User: What surface does this binder cover? The target is a leucine-rich repeat domain-containing protein from Metamycoplasma hominis, possibly just one domain, and its partner is a 94-residue minibinder.

Target: LNKYTNIESITIPGSVKEIGESAFSDCKNLKKVILNEGLEKIGARAFEHTNIGSITIPGSVKEIGESAFSDCKNLKEVILNEGLEKIGARAFEHTNIGSITIPGSVKEIGV

Starting binder: DDQHKSNVNRLYGILDIVEQLMEDEDDKRRIRRLKRRLRRLAREEDPESEEVIEELREVIEEILEILRKLGEMPERRDFVAEFTRLVAELRAAA

A model of the two together, with the target as the first chain:
Amino acid sequence: LNKYTNIESITIPGSVKEIGESAFSDCKNLKKVILNEGLEKIGARAFEHTNIGSITIPGSVKEIGESAFSDCKNLKEVILNEGLEKIGARAFEHTNIGSITIPGSVKEIGV
Amino acid sequence: DDQHKSNVNRLYGILDIVEQLMEDEDDKRRIRRLKRRLRRLAREEDPESEEVIEELREVIEEILEILRKLGEMPERRDFVAEFTRLVAELRAAA
């Protein structure tokens, strides 16, 4: 009765400007996140320890916070669009990303 | 353990989004209080205790009420319907 694949995904509407610190941290059943244009910041640890497999960061996003996607062990593909200015320390630590293209707009990358 | 924490954290994430969509500062303060309660509930060592379950149910009912009010705005209806269904599924699991 309770096969709810919708629980595994979330769409963040375009009127949302910031995903707060740790907002979806430890949401281990979260496999798919759709981020719409209008989002400006992804907070520290916002998606830490989720099972997201891929993510596209819209061009409106200026900052990805510290450890925002840390320990997303199934995360294999990240698309970063022009407009991004800062990538926090360890933002993609312990992921399964093969390669990532850093847009020219990025001014700061933590480790 | 992990399922309880995951469910509570999903509720927290929903409230974080809803807080940004609300324009009324009283509503934002109510949501912030609920977010603090959810953080506490996520740290509980005995998530199956009657006290923890009852507090979680109370928070869920308040979230559903907030979503119902947010859905009175026509431009929010589809978004609210999606979140309301997710929260109702979490209520049934609690």

Reply: It covers loops and a short strand near the target's N-terminus, where hydrophobic side chains lie beside exposed backbone. Binder helices 1 and 4 make most of the contacts. All structures and outcomes here, however plausible, are computed rather than measured.

User: In your opinion, do F79L and E89Q together push the binder's affinity up or down?

Reply: Neither direction, the prediction suggests. On helix 4, F79 rests against target P13, whereas leucine only grazes target T11 and P13. E89 lies against target Y4 and I7, whereas glutamine finds no lasting partner. These contacts appear dispensable, and the start remains the best design so far.

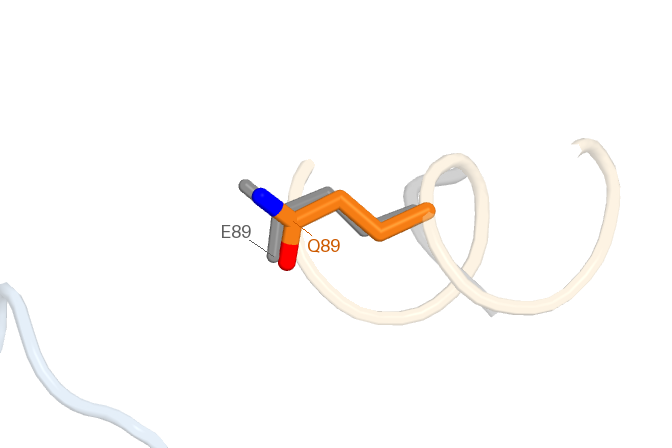
E89Q, with the old binder overlaid on the new pose, shows the old side chain in gray and the new in orange; target residues, blue elsewhere, are too distant to draw. Here and below, any dashes link polar atoms that lie close in one sampled model; only those that persist from model to model count as bonds in the text.

User: Give a verdict on K5L with R76Y: tighter, looser, or the same binding?

Reply: The same, as modelled, so neither is kept. Position 5 on helix 1 has no stable target contact with either side chain, and position 76 on helix 4 merely brushes target S15 before and after.

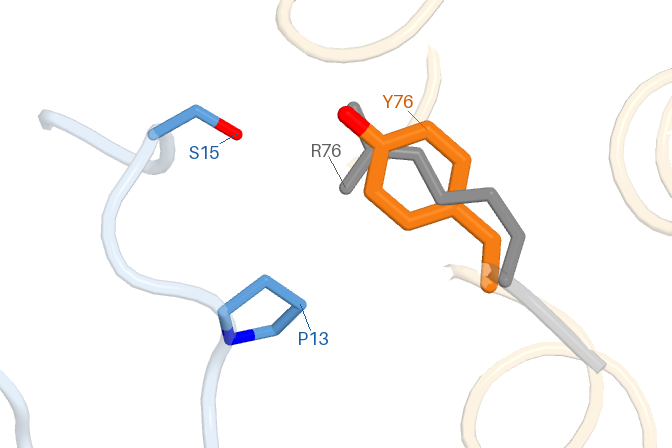
R76Y is shown with target P13 and S15, the old binder overlaid on the new pose.

User: What does Q20N with R76Y do to the strength of the complex?

Reply: It is predicted to weaken it, so both are dropped. Q20 on helix 1 hydrogen-bonds to the backbone of target K17 and E18, but the variant cannot be placed reliably. Since R76Y is tolerated in the previous step, suspicion falls on asparagine, which may be too short to reach that backbone.

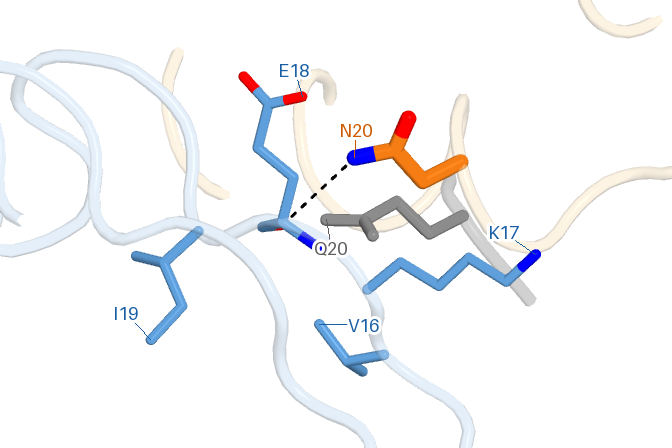
Q20N is shown with target V16, K17, E18 and I19.

User: Suppose E89Y is introduced. What happens to binding?

Reply: Little change is expected, and the edit is not kept. Tyrosine preserves the contact with target Y4 and exchanges target I7 for T5. With glutamate, glutamine and tyrosine faring alike, this position seems permissive.

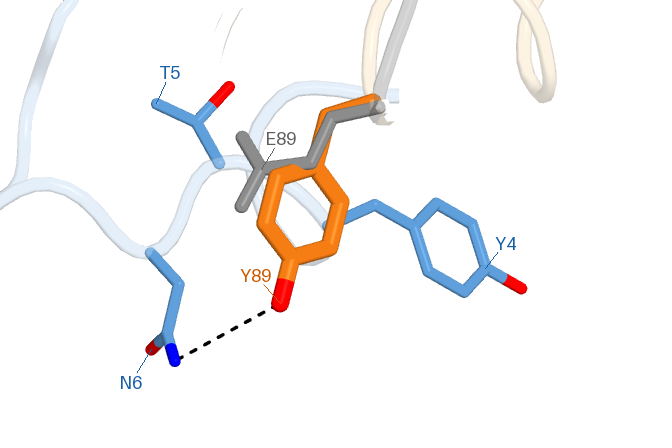
E89Y is shown with target Y4, T5 and N6, the old binder overlaid on the new pose.

User: Does D16I with F79R leave binding unchanged?

Reply: No, predicted binding goes down, and the start stays in place. D16 on helix 1 hydrogen-bonds to the backbone of target G20, which an isoleucine side chain cannot do. Arginine puts a charge where F79 meets the nonpolar ring of target P13. Either could hurt, and the variant has no dependable pose to inspect.

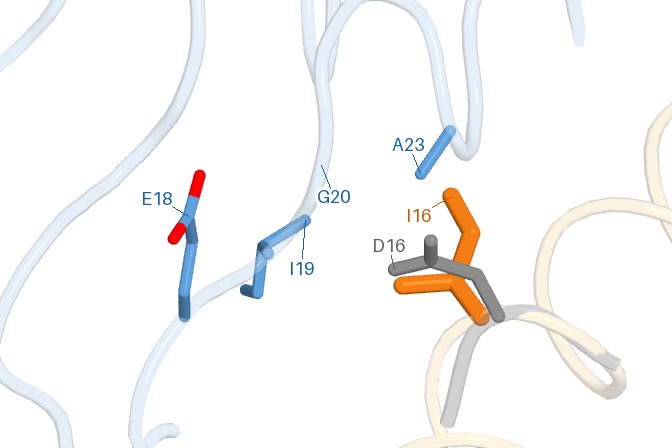
D16I is overlaid on the earlier design's pose, beside target E18, I19, G20 and A23.

User: Would you say F79Y moves affinity up or down?

Reply: Neither, according to the prediction, so it is set aside. Tyrosine sits against target P13 as phenylalanine does, and its hydroxyl gains no hydrogen bond to the target.

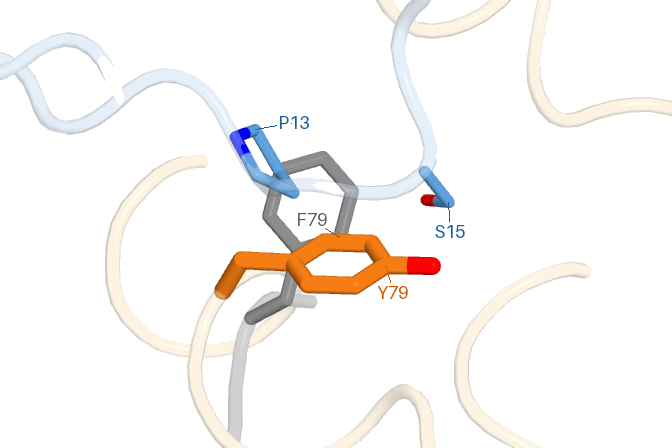
F79Y is shown with target P13 and S15.

User: Is binding tighter, looser, or the same with G13F?

Reply: Looser, as computed, so glycine stays. G13 on helix 1 comes close enough to target A23 for a hydrogen bond between their backbones. The variant has no trustworthy pose, plausibly because a bulky ring cannot fit where the chains approach so closely.

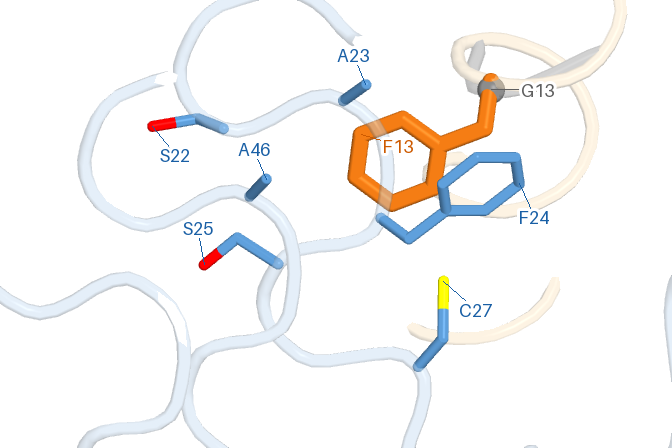
G13F is overlaid on the earlier design's pose, among target residues including S22, A23, F24 and S25.

User: How does G13S affect the strength of the complex?

Reply: Nothing notable is predicted, and it is not kept. The binder shifts, and in place of glycine's hydrogen bond, serine touches target G20 and A23 and bonds to the backbone of target E21. A small side chain can apparently be accommodated.

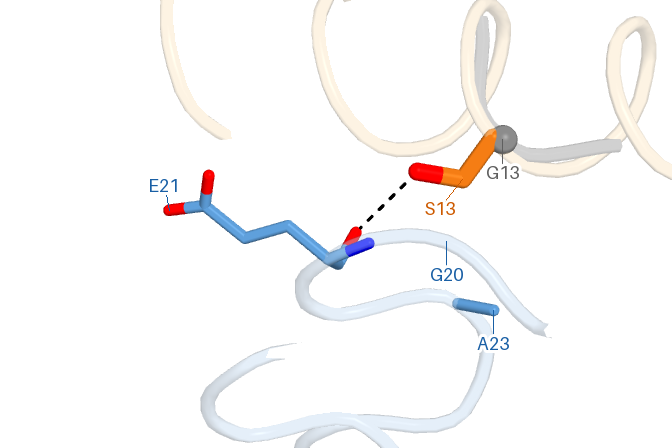
G13S is shown with target G20, E21 and A23, the old binder overlaid on the new pose.

User: If S6K and R76L go in together, what happens to binding?

Reply: Probably very little, the prediction says, so neither carries forward. S6 on helix 1 hydrogen-bonds to the backbone of target K28, while lysine only skims target D26. Position 76 goes from brushing target S15 to resting on P13. The pose shifts and adds hydrophobic contacts, including binder I17 with target I19, which may offset the lost bond.

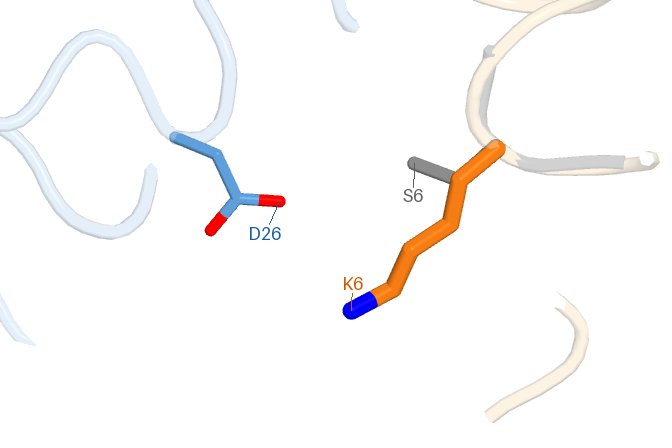
S6K is shown with target D26, the old binder overlaid on the new pose.

User: Is binding unchanged by R10M with I17V?

Reply: No, predicted binding rises greatly, making this the best design so far, and both helix 1 edits carry forward. R10 contacts target I7 and C27 and hydrogen-bonds to the I7 backbone. Methionine gives up that bond but nestles among target I7, I10, F24, C27 and L30. A flexible, uncharged chain probably suits this hydrophobic patch better than arginine, whose charge is costly to bury.

Position 17 meanwhile keeps target V16 but loses I12 and F24, and binder N9 gains a hydrogen bond to the backbone of target D26. The contacts point toward methionine, though this step does not separate the edits.

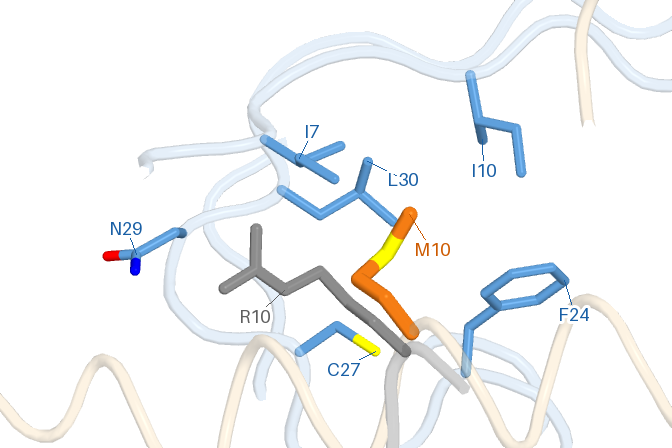
R10M is shown with target I7, I10, F24, C27, N29 and L30.

User: On that design, do you think K5L pushes affinity up or down?

Reply: Neither direction, it seems from the prediction, so lysine stays. Leucine settles against target D26 where lysine has no consistent contact, while binder V17 loses target V16. A nonpolar group probably gains little from touching a charged aspartate.

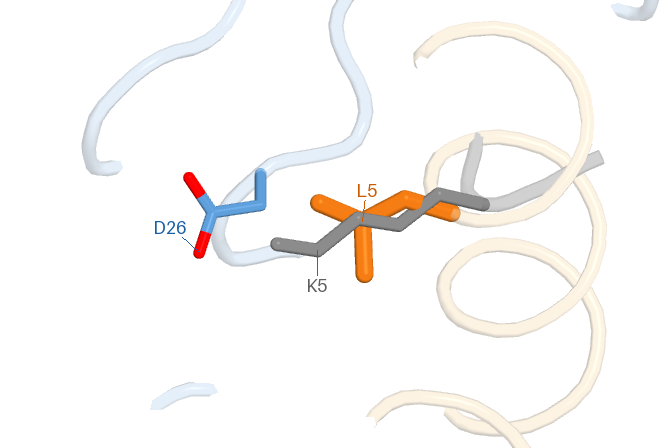
K5L is shown with target D26.

User: What is your verdict on F83Y: tighter, looser, or the same?

Reply: Much tighter, as modelled, so F83Y joins the best design so far. On helix 4, F83 lies against target I10 and P13. Tyrosine keeps the I10 contact and hydrogen-bonds to the backbone of T11 in the target's strand. It likely suits a spot where a hydrophobic side chain adjoins exposed backbone.

The binder's N-terminal end also engages: Q3 meets target N2 and Y4, and H4 forms a backbone hydrogen bond with target L1, although binder S6 loses target C27 and N29. The gain may therefore involve more than the local bond.

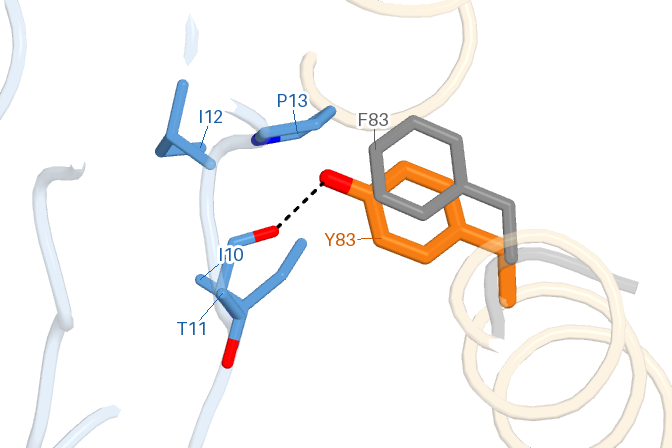
F83Y is shown with target I10, T11, I12 and P13.

User: What does F79Y do to the strength of this complex?

Reply: Nothing notable in the prediction, so it is left out. The ring stays on target P13 and also touches T11. Unlike tyrosine at binder position 83, it makes no hydrogen bond to the target, which may explain the difference.

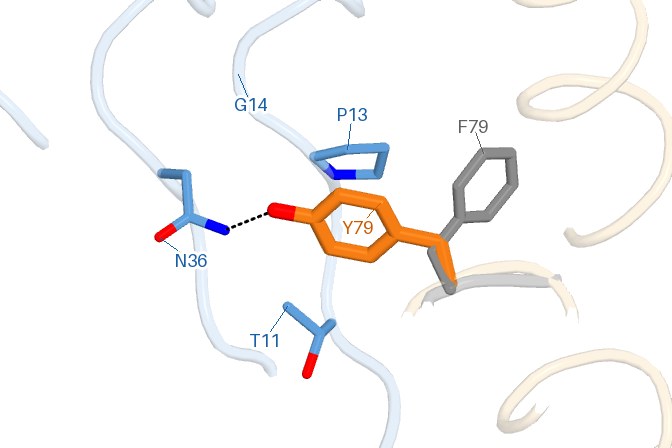
F79Y is shown with target T11, P13, G14 and N36.

User: Suppose V17I accompanies F79Y. What happens then?

Reply: Little change in binding is expected, and neither is adopted. V17 here touches target P13 and F24, while isoleucine reaches target I12, V16 and F24. Position 79 stays on target P13. As F79Y alone is neutral, valine and isoleucine look interchangeable, which suggests that R10M drives the gain from its earlier pairing with I17V.

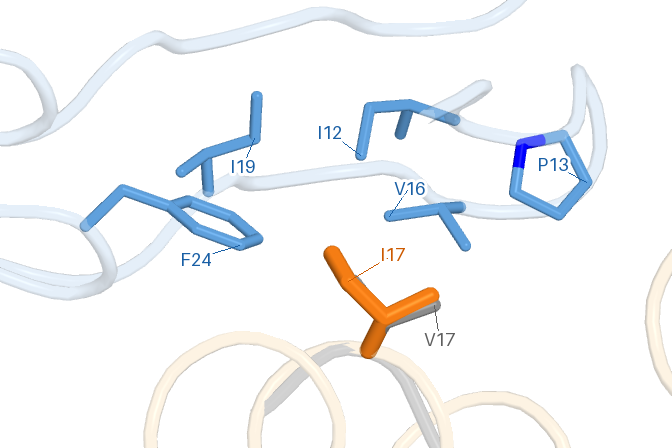
V17I is shown with target I12, P13, V16, I19 and F24.

User: Does N7Q leave binding as it is?

Reply: Yes, computed binding is about unchanged, so asparagine stays. N7 on helix 1 hydrogen-bonds to target T5 and the backbone of L1 and K3. The longer glutamine bonds to the backbone of target N2 and T5 instead, apparently an even trade.

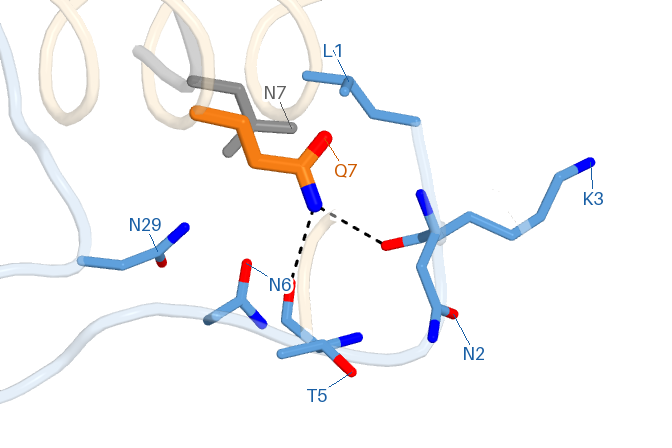
N7Q is shown with target L1, N2, K3, T5, N6 and N29.

User: Which way, if any, do E48R and L90R together push affinity?

Reply: Down, in the prediction, so both are discarded. E48, in a binder loop, hydrogen-bonds to target N2, and arginine loses that contact. L90 on helix 4 rests on target I7. Arginine there keeps the contact and adds a bond to the backbone of target T5, but brings charge beside a hydrophobic residue. Binder H4 also loses its bonds to target L1. Either edit could be responsible.

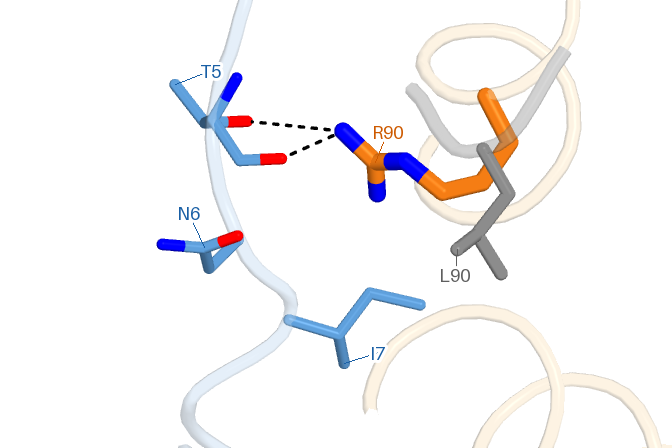
L90R is shown with target T5, N6 and I7.

User: Tighter, looser, or the same for Y12L with A92W?

Reply: Looser, as predicted, so neither is retained. Y12 on helix 1 lies against target A23, which leucine hardly reaches. On helix 4, A92 grazes target K3, and tryptophan only grazes target L1 and N2. The backbone bond between binder H4 and target L1 also disappears. Lost packing or added bulk might be the cause, but the pair leaves that open.

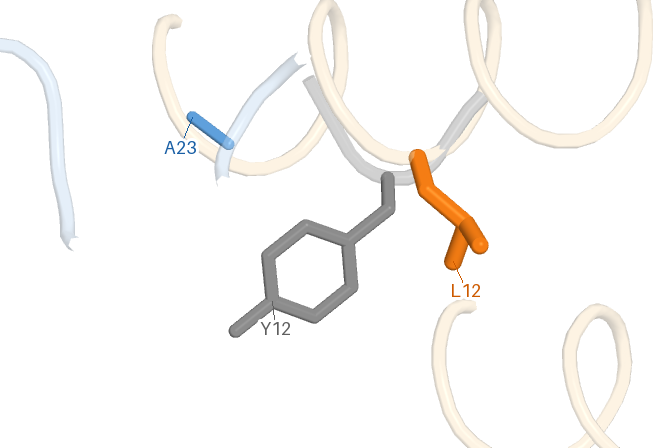
Y12L is shown with target A23.

User: Does binding stay the same with E48D and E82Q?

Reply: Yes, it is predicted to stay about level, and the edits are not taken up. Aspartate preserves the hydrogen bond to target N2, and glutamine on helix 4 preserves the one to the backbone of target T11. These bonds seem to need neither glutamate's length at position 48 nor its charge at position 82.

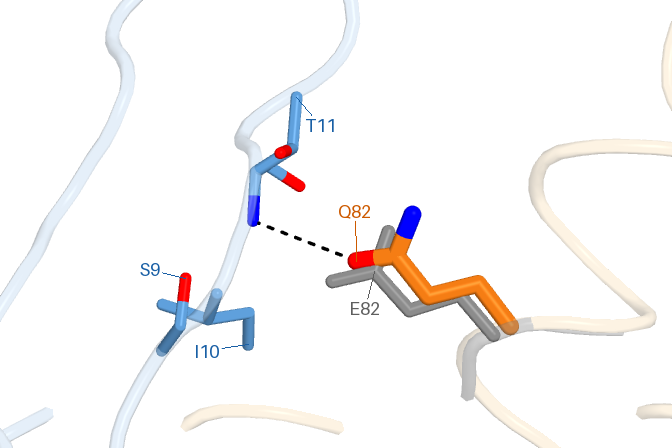
E82Q is shown with target S9, I10 and T11.

User: Which design is best overall?

Reply: The one carrying R10M, I17V and F83Y, which is predicted to bind far better than the start.

Final binder: DDQHKSNVNMLYGILDVVEQLMEDEDDKRRIRRLKRRLRRLAREEDPESEEVIEELREVIEEILEILRKLGEMPERRDFVAEYTRLVAELRAAA

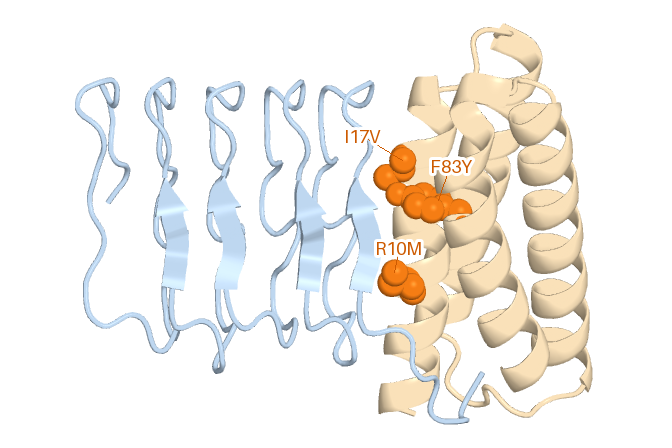
The whole final complex shows the target in pale blue, the binder in pale orange, and side chains that differ from the start as orange spheres.

User: What does this target want from a binder?

Reply: The predictions favor nonpolar side chains on its hydrophobic patch and hydrogen bonds to its exposed backbone. Above all, that means methionine at binder position 10, against target I7, I10, F24 and C27, and tyrosine at binder position 83, reaching the backbone of target T11. Binder position 17 accepts valine or isoleucine, and position 13 needs something small, glycine or serine.

Less certainly, because the evidence comes from paired edits, they favor keeping binder Y12 and L90 for packing, D16 and Q20 for bonds to the target backbone, and glutamate or aspartate at position 48. Binder positions 5, 6, 7, 76, 82 and 89 appear tolerant, and position 79 accepts phenylalanine, tyrosine or leucine.

On the binder, the predictions argue against bulk at position 13 and, more tentatively, against shortening Q20, putting isoleucine at 16, placing arginine at 48, 79 or 90, and combining Y12L with A92W.